# Changing a minibinder against ribosomal protein uS7, round by round

The starting design was an 80-residue helical minibinder set against small ribosomal subunit protein uS7. Every structure and binding outcome here was computed rather than measured.

Target sequence: MPRRREVPKRDVLPDPKFGSVELTKFMNVLMIDGKKSVAERIVYGALEQIEKKTGKVAIEVFNEAIANAKPIVEVKSRRVGGANYQVPVEVRPSRRLALAMRWVRDAARKRGEKSMDLRLAGELIDASEGRGGALKKREEVHRMAEANKAFSHFRF

Starting binder: SLEALLDAGERSDDETKRRTARSIKQNLRSVAKALDDREGDAEAEEQLARLKEALRESFYRVFGSGDDVDELLEEYRRRQ

Modelled complex:
């Protein structure tokens, strides 16, 4: 049987342990100076801590945390009639994922636990349960969009 | 007043409150400029009336206050 290989160009491969493309994307978000093995160690270490602390399936906690952190709307600058306006726009699905991962990373980095794997575990658990710094950032972005909602109807 | 709320928001130690106040102020300035450029335009005045109603509702939802939107908008128009 002939086998056709498609060369992936910008595709993100599934992670070797769970087969999750999203987990690999998150490792890339965490990566500093191209050090993928360090990011992998942090993420897999965090997943182990999640299972220890919660008894839940860690990849399911991760998926729920990311889903909860995704924004629906954000404020975007638009130019109309020579003026710039800050108006709410719906966030595209790919950008929702990117923002959620960035916010989880940033929130984890601000935590006080001893090591990054512990910080990330705590943040992912909190986000999966509807709290934490990433969800606070999501709420802030939505509040800004709500405050400016009226301006989206004005035609300049 | 809404202007006092926006001024307090800009001075807040909370980054989200500062950014929210600044974005609203920027939008108010841009609307005031657009209305100045369209002075005497009946369609622009109708849009202004609808904007005022929408702002009252939005500001009540976000700040708990929206009654002086007309005064706020007139202040920004005066600044043009």
């Amino acid at each position: 049987m002939p086998r056709r290989r498609e060369v992936p160009k910008r595709d993100v491969l599934p992670d070797p342990k769970f087969g999750s493309v999203e987990l690999t994307k998150f490792m890339n978000v965490l990566m500093i100076d191209g050090k993928k093995s360090v990011a992998e160690r942090i993420v897999y270490g965090a997943l182990e801590q999640i299972e220890k602390k919660t008894g839940k399936v860690a990849i399911e906690v991760f998926n729920e945390a990311i889903a909860n952190a995704k924004p629906i709307v954000e404020v975007k600058s638009r130019r109309v009639g020579g003026a710039n306006y800050q108006v709410p726009v719906e966030v595209r699905p790919s950008r929702r994922l990117a923002l959620a991962m960035r916010w989880v990373r940033d929130a984890a980095r601000k935590r006080g636990e001893k090591s990054m794997d512990l910080r990330l575990a705590g943040e992912l658990i909190d986000a999966s349960e509807g709290r934490g710094g990433a969800l606070k950032k999501r709420e802030e972005v939505h509040r800004m969009a709500e405050a400016n909602k009226a301006f989206s109807h004005f035609r300049f | 007043s809404l202007e006092a709320l926006l001024d307090a928001g800009e001075r807040s130690d909370d980054e989200t409150k500062r950014r929210t106040a600044r974005s609203i102020k920027q939008n108010l300035r841009s609307v005031a400029k657009a209305l100045d450029d369209r002075e005497g335009d009946a369609e622009a005045e109708e849009q202004l009336a609808r904007l005022k109603e929408a702002l009252r509702e939005s500001f009540y939802r976000v700040f708990g206050s929206g009654d002086d939107v007309d005064e706020l908008l007139e202040e920004y128009r005066r600044r043009q």

The binder's second and third helices lay against the target's last helix, its tail and a nearby strand. Binder Leu28, Val31, Leu35, Leu51 and Leu55 covered a hydrophobic patch formed by target Ala150, Phe151, Phe154 and Phe156. Binder Ser23, Gln26, Asn27, Ser30 and Gln47 supplied hydrogen bonds, and Arg61 a salt bridge.

Each round changed the parent sequence, meaning the best design so far. Below, residues numbered under 70 are the binder's and higher ones the target's.

## Round 1: Asn27→Tyr, Leu51→Phe, Leu55→Pro

Asn27 hydrogen-bonded to target Asn148 and the Gln86 backbone, while both leucines rested on Ala150 and Phe151. In this variant, the predicted bond with the target was far weaker than in the parent sequence.

No reliable pose emerged. Proline probably disrupted helix 3, although the larger aromatics may also have interfered.

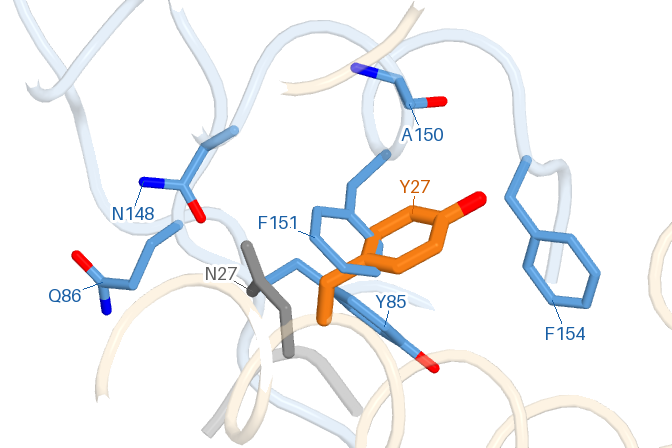
Asn27→Tyr laid onto the parent's pose, with the old side chain gray, the new one orange and target residues, including Gln86, Asn148 and Phe151, blue. Throughout, dashed lines are the polar contacts of just the one model drawn; the text counts only contacts that most of the models share.

## Round 2: Ser23→Val, Leu35→Gln, Phe59→Glu

Ser23 hydrogen-bonded to target Asn148, Leu35 touched Phe154, and Phe59 grazed Ala147. Together, the changes pushed predicted binding downward.

Val23 met Gln86 and Met144 without the hydrogen bond, Gln35 moved to Phe156, and Glu59 made no lasting contact. Losing either the hydroxyl or the hydrophobic side chains could have been responsible.

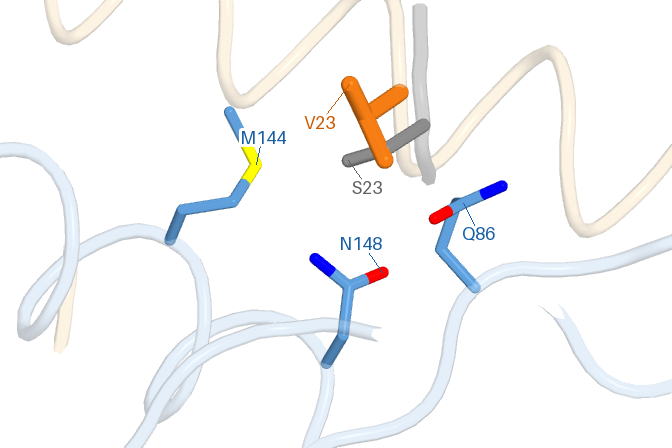
Ser23→Val beside target Gln86, Met144 and Asn148.

## Round 3: Val31→Thr, Leu48→Ile, Ala54→Lys, Leu55→Tyr

Val31 sat among the target's phenylalanines, Leu48 brushed Phe154, and Ala54 and Leu55 met Ala150. The changes seemed to diminish modelled affinity sharply.

The variant could not be placed with confidence, perhaps because polar groups now faced a hydrophobic surface.

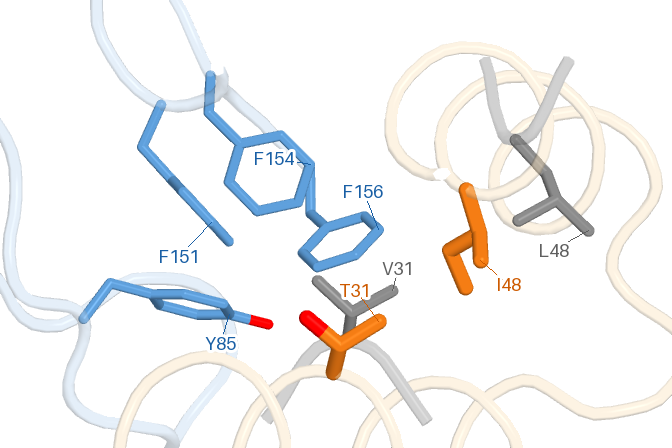
Val31→Thr and Leu48→Ile with target Tyr85, Phe151, Phe154 and Phe156.

## Round 4: Asn27→Ser, Gln47→Lys, Ala54→Gly, Ser58→Asn

Asn27 bridged target Gln86 and Asn148, Gln47 bonded to the Arg155 backbone, Ala54 touched Ala150, and Ser58 skimmed the same helix. By the model's reckoning, this variant was a far weaker binder than its parent.

Its pose was uncertain. Serine may have been too short for the bridge, and glycine tends to loosen helices.

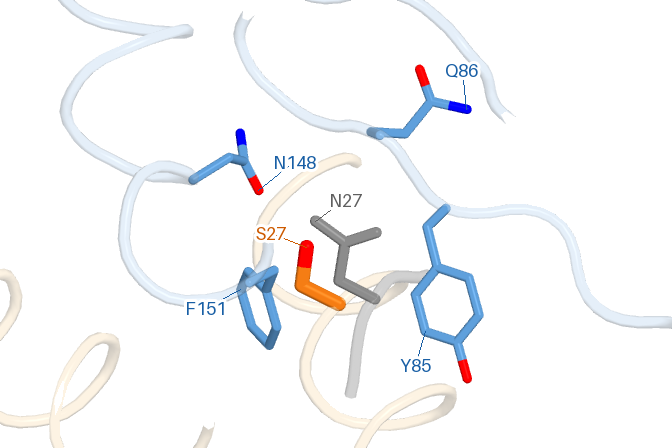
Asn27→Ser laid onto the parent's pose, near target Gln86 and Asn148.

## Round 5: Leu55→Phe

Leu55 lay against target Ala150 and Phe151. With phenylalanine there, interaction with the target was predicted to be disfavoured.

The ring kept both partners, but Val31 lost Phe156, and Gln47 traded Phe154 for Phe156. The extra bulk probably disturbed the neighbouring fit.

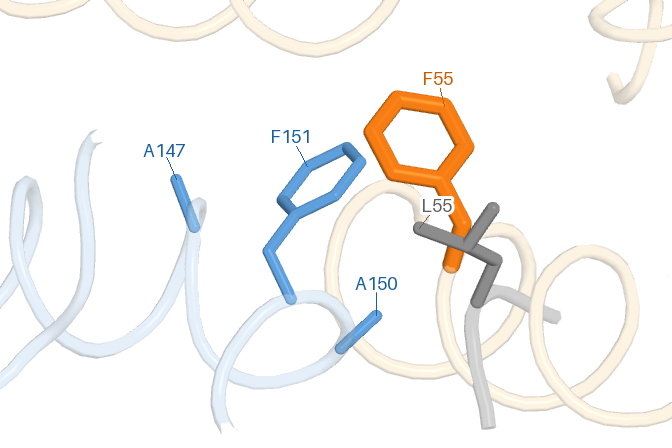
Leu55→Phe beside target Ala147, Ala150 and Phe151.

## Round 6: Arg19→Phe, Leu28→Gln, Phe59→Tyr

Arg19 touched target Met144 near the similarly charged Lys137, Leu28 met Phe151, and Phe59 grazed Ala147. The variant's computed bond with the target was much weaker than the parent's.

No dependable pose was found. Placing polar glutamine against Phe151 may have outweighed any relief from charge repulsion.

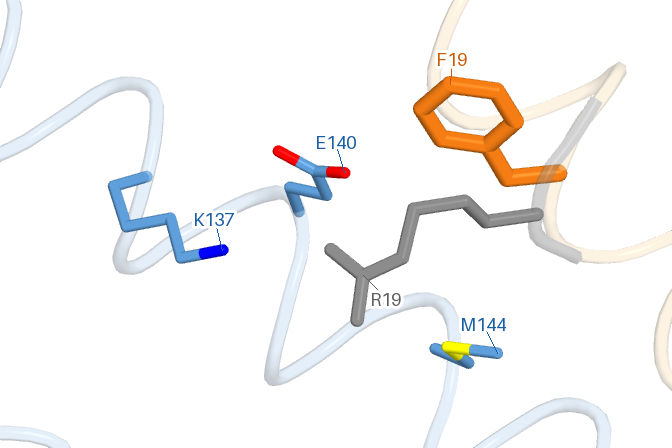
Arg19→Phe with target Lys137, Glu140 and Met144.

## Round 7: Gln47→Thr, Leu55→Ile, Val62→Met

Gln47 held the target's Arg155 backbone, Leu55 covered Ala150 and Phe151, and Val62 touched Glu146 and Ala147. These changes pushed predicted binding downward.

Ile55 kept leucine's partners, whereas Met62 retained only Ala147. Thr47 touched Phe156 but was apparently too short for the backbone hydrogen bond, one plausible cost.

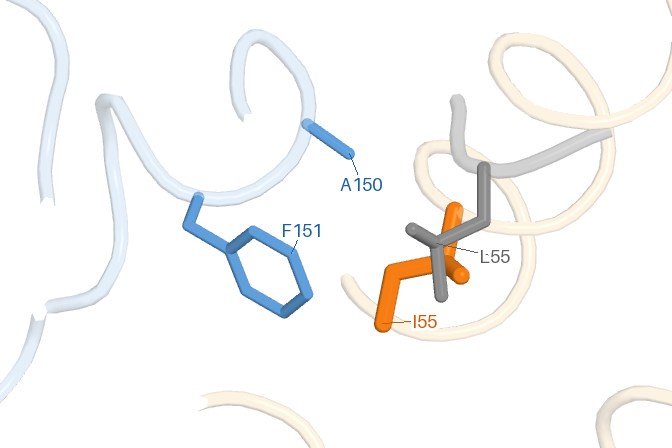
Leu55→Ile against target Ala150 and Phe151.

## Round 8: Thr20→Ile

Thr20 only grazed target Met144 and Ala147. The change seemed to enhance predicted affinity, and it was carried forward.

Ile20 settled against Arg143 and Met144, and Gln26 gained a hydrogen bond to the Asn84 backbone. A larger nonpolar side chain probably suited methionine and the hydrocarbon stem of arginine better than threonine had.

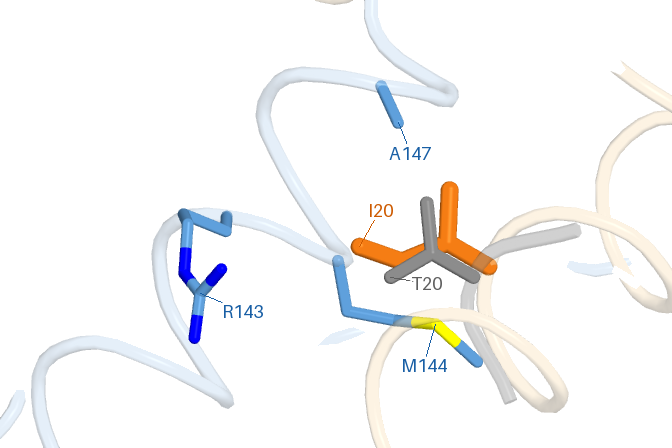
Thr20→Ile with target Arg143, Met144 and Ala147.

## Round 9: Leu28→Trp, Val31→Asp, Ala54→Trp, Ser58→Val

Leu28, Val31 and Ala54 lined the hydrophobic patch, and Ser58 bonded to the target's Glu146 backbone. The model rated this variant a far weaker binder than the parent sequence.

It had no trustworthy pose. Burying aspartate among phenylalanines was probably costly, and the tryptophans may not have fitted.

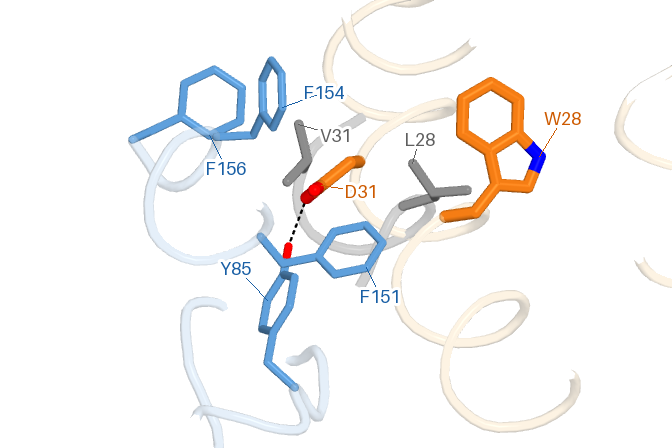
Val31→Asp and Leu28→Trp with target Tyr85, Phe151, Phe154 and Phe156.

## Round 10: Lys33→Arg, Leu48→Phe, Ala54→His, Arg61→Ile

Lys33 brushed target Gly81, Leu48 brushed Phe154, Ala54 touched Ala150, and Arg61 formed a salt bridge with Glu146. Under these changes, the modelled interaction was disfavoured.

Arg33 grazed Ala83, Phe48 reached Phe156, and His54 stayed on Ala150. Ile61 touched Glu146 but could not pair with its charge, which may have contributed, as may Leu35 leaving Phe154.

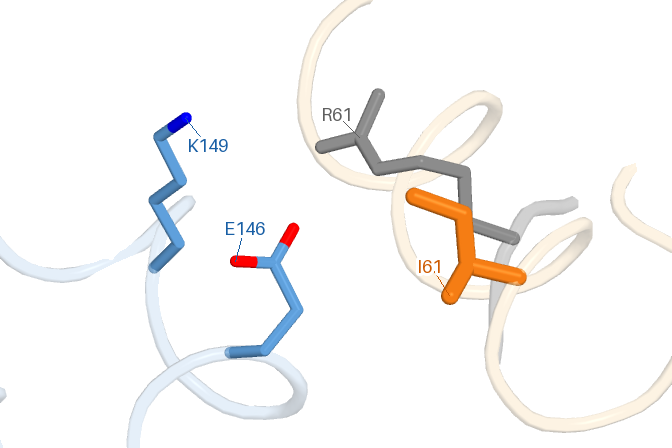
Arg61→Ile near target Glu146 and Lys149.

## Round 11: Ala21→Val, Asp36→Glu, Arg38→Lys, Glu46→Ala

Of these residues, only Arg38, in a loop, steadily engaged the target, bonding to the Arg155 backbone. In the variant, predicted binding was stronger than in the parent, and all four changes were kept.

Lys38 merely brushed Phe156, and the others still made no lasting contact. Gln47 gained Phe156 as Val31 lost it, and Gln26 lost its bond to Asn84. These contacts did not explain the gain.

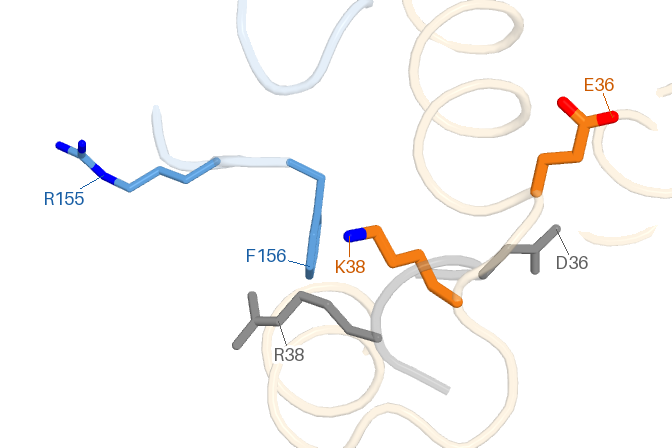
Arg38→Lys and Asp36→Glu with target Arg155 and Phe156.

## Round 12: Ile20→Ser, Gln47→Arg, Glu53→Pro

Ile20 rested on target Arg143 and Met144, Gln47 bonded to the Arg155 backbone, and Glu53 had no steady partner. The changes pushed computed binding steeply downward.

Arg47 preserved the hydrogen bond, but Ser20 lost Arg143 and Leu28 left Phe151. Reduced packing and a proline within helix 3 were both likely liabilities.

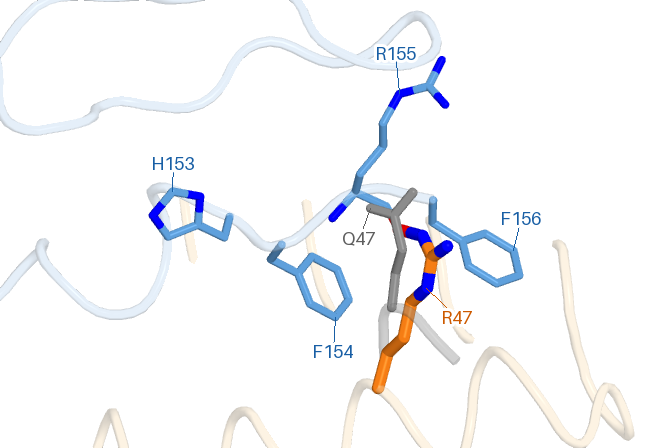
Gln47→Arg beside target Phe154, Arg155 and Phe156.

## Round 13: Ser23→Gly, Glu43→Lys, Gln47→Ile, Arg61→Ala

Ser23, Gln47 and Arg61 made polar links to target Asn148, Arg155 and Glu146 respectively, while Glu43 grazed Phe156. The set appeared to diminish predicted affinity greatly.

The binder shifted, with Gly23 skimming Gln86 and the other new residues lacking steady contacts. Leu28, Val31 and Ala34 lost phenylalanine contacts, suggesting that the polar links had helped align the hydrophobic face.

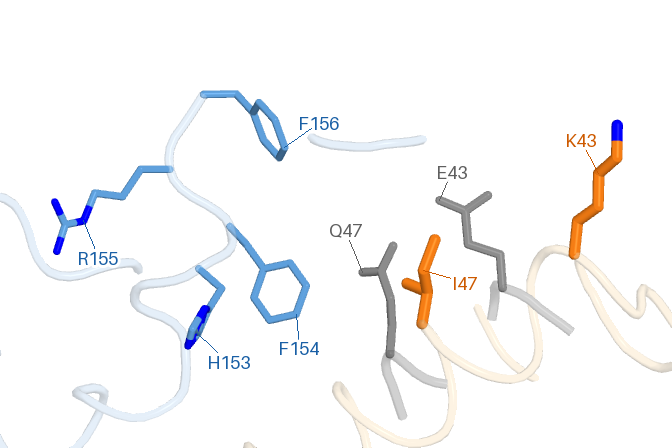
Gln47→Ile and Glu43→Lys with target Phe154, Arg155 and Phe156.

## Round 14: Lys17→Arg, Arg19→Gln, Ser30→Val

Lys17 had no steady partner, Arg19 lay near target Lys137, and Ser30 hydrogen-bonded to Asn84 and Tyr85 through backbone groups. By the model's reckoning, this variant was a stronger binder, and it became the parent sequence.

Val30 nestled against Val80, Tyr85 and Phe156, and Ile24 gained Phe151. Gln19 grazed Met144, while Arg17 remained free. Better packing, less charge repulsion or both could have helped.

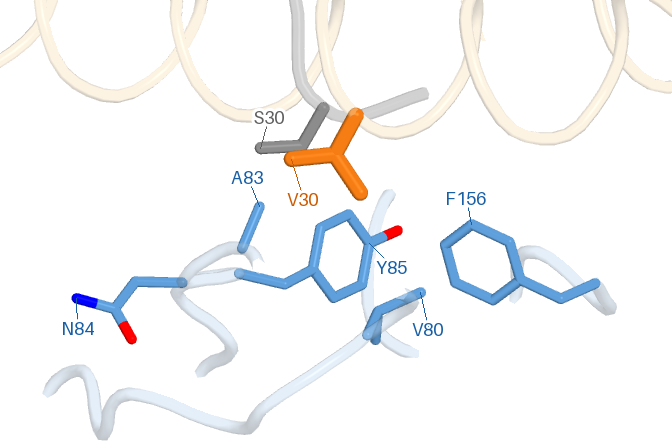
Ser30→Val among target Val80, Asn84, Tyr85 and Phe156.

## Round 15: Thr16→Gly, Ser23→Met, Val31→Leu

Thr16 touched target Glu140, Ser23 hydrogen-bonded to Gln86 and Asn148, and Val31 met Tyr85 and the phenylalanines. Interaction was predicted to be disfavoured in this variant.

Leu31 kept valine's partners, but Gly16 lost contact. Met23 spread across Val75, Gln86, Met144 and Asn148, packing that may not have repaid the lost hydrogen bonds.

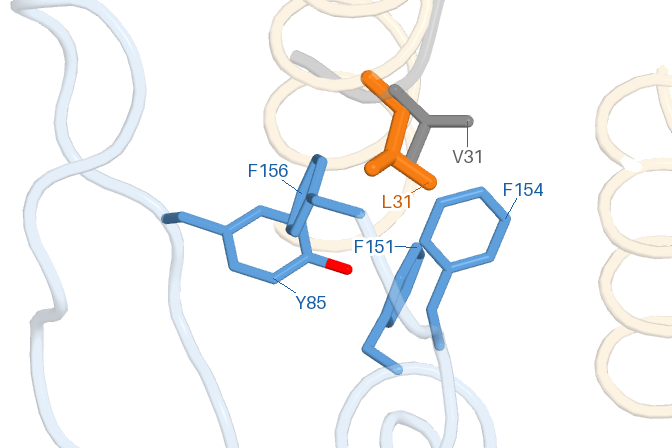
Val31→Leu among target Tyr85, Phe151, Phe154 and Phe156.

## Round 16: Leu55→Tyr

Leu55 still covered target Ala150 and Phe151. With tyrosine, the modelled bond with the target was far weaker than in the parent.

Tyr55 left both to hydrogen-bond with Asn148, while Asn27 lost its packing against Tyr85 and Gln86. The new bond apparently came at the expense of the surrounding fit.

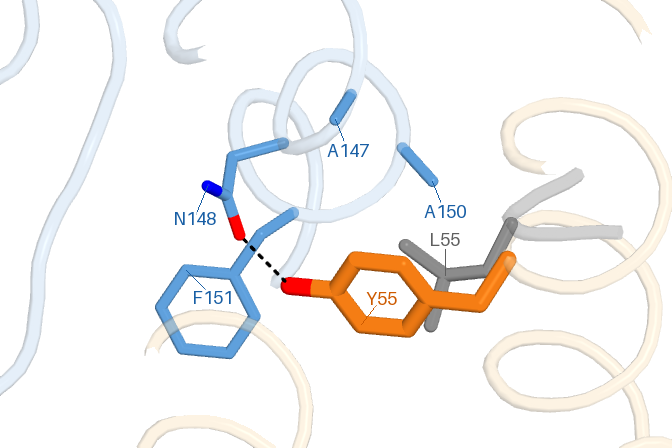
Leu55→Tyr with target Asn148, Ala150 and Phe151.

## Round 17: Ile24→Ala, Leu35→Phe, Ala54→Ser, Leu55→Phe

Ile24 touched target Phe151, Leu35 met Phe154, Ala54 grazed Ala150, and Leu55 spanned Ala150 and Phe151. The changes drove predicted binding far downward.

Phe35 and Ser54 kept the existing contacts, but Ala24 scarcely reached the target and Phe55 lost Ala150. Thinner packing at position 24 may have compounded the cost of Phe55 seen in round 5.

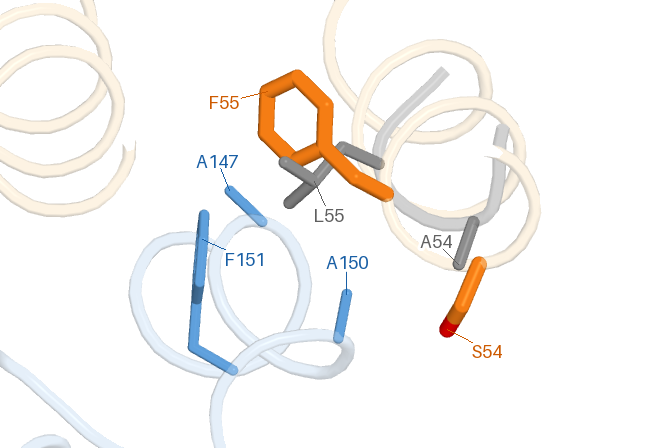
Leu55→Phe and Ala54→Ser with target Ala147, Ala150 and Phe151.

## Round 18: Ile24→Met

Ile24 leaned on target Phe151. The change seemed to leave predicted affinity roughly intact, and the parent was retained.

Met24 moved to Ala147. Gln26, Ala34 and Ala54 gained contacts while Val62 lost Arg143 and Glu146, so gains and losses may have cancelled.

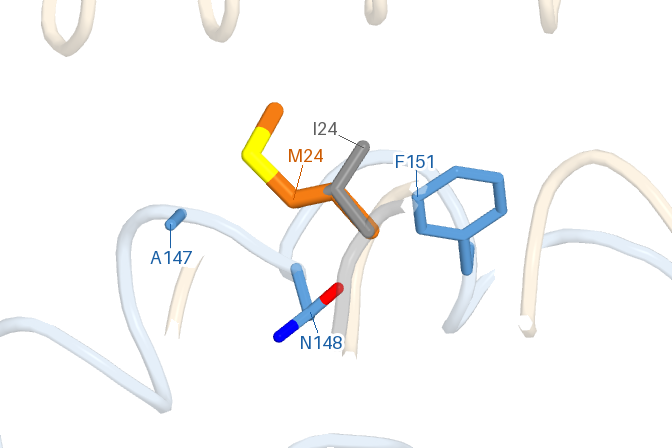
Ile24→Met beside target Ala147, Asn148 and Phe151.

## Round 19: Asn27→Val

Asn27 hydrogen-bonded to target Asn148 and the Gln86 backbone while touching Tyr85 and Phe151. With valine, the computed interaction was heavily disfavoured.

This change alone left no reliable pose. Asparagine's amide can both donate and accept hydrogen bonds, and it probably anchored the binder between the target's strand and helix.

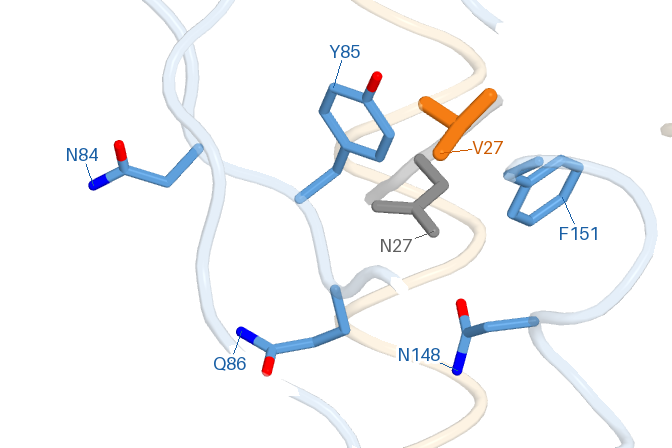
Asn27→Val with target Tyr85, Gln86, Asn148 and Phe151.

## The resulting design

The best design came from round 14 and was predicted to bind far better than the start, with a confidently modelled interface. It carried Lys17→Arg, Arg19→Gln, Thr20→Ile, Ala21→Val, Ser30→Val, Asp36→Glu, Arg38→Lys and Glu46→Ala.

Final binder: SLEALLDAGERSDDETRRQIVRSIKQNLRVVAKALEDKEGDAEAEAQLARLKEALRESFYRVFGSGDDVDELLEEYRRRQ

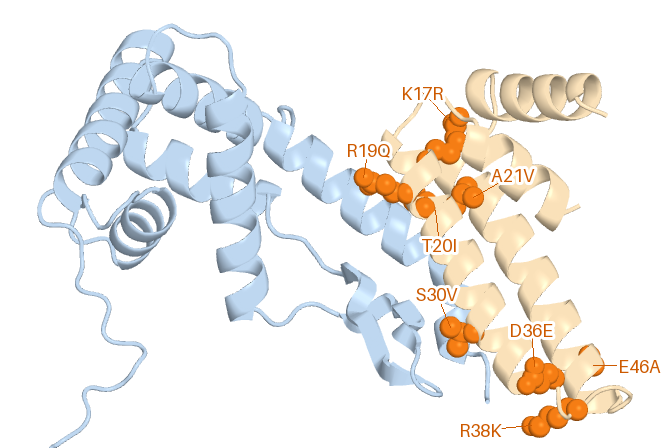
The whole final complex, with the target pale blue, the binder pale orange and side chains that differ from the start as orange spheres.

## What uS7 wants from a binder

The predictions favoured an aliphatic face over the target's aromatic patch, built from binder Ile24, Leu28, Val30, Val31, Leu35, Leu51 and Leu55. Position 24 tolerated methionine, whereas position 55 preferred leucine to either aromatic tried. Isoleucine at position 20, against target Arg143 and Met144, was the only gain traced to a single change.

They also favoured well-placed polar groups, most clearly Asn27 between target Gln86 and Asn148. Support for a small hydroxyl at position 23, Gln47 reaching the Arg155 backbone and Arg61 pairing with Glu146 came only from combined changes, as did support for Val30 and a neutral residue at position 19.

The predictions argued against replacing Asn27 or placing a ring at position 55. Less directly, they discouraged proline or glycine within the helices and polar or charged side chains in the middle of the hydrophobic face.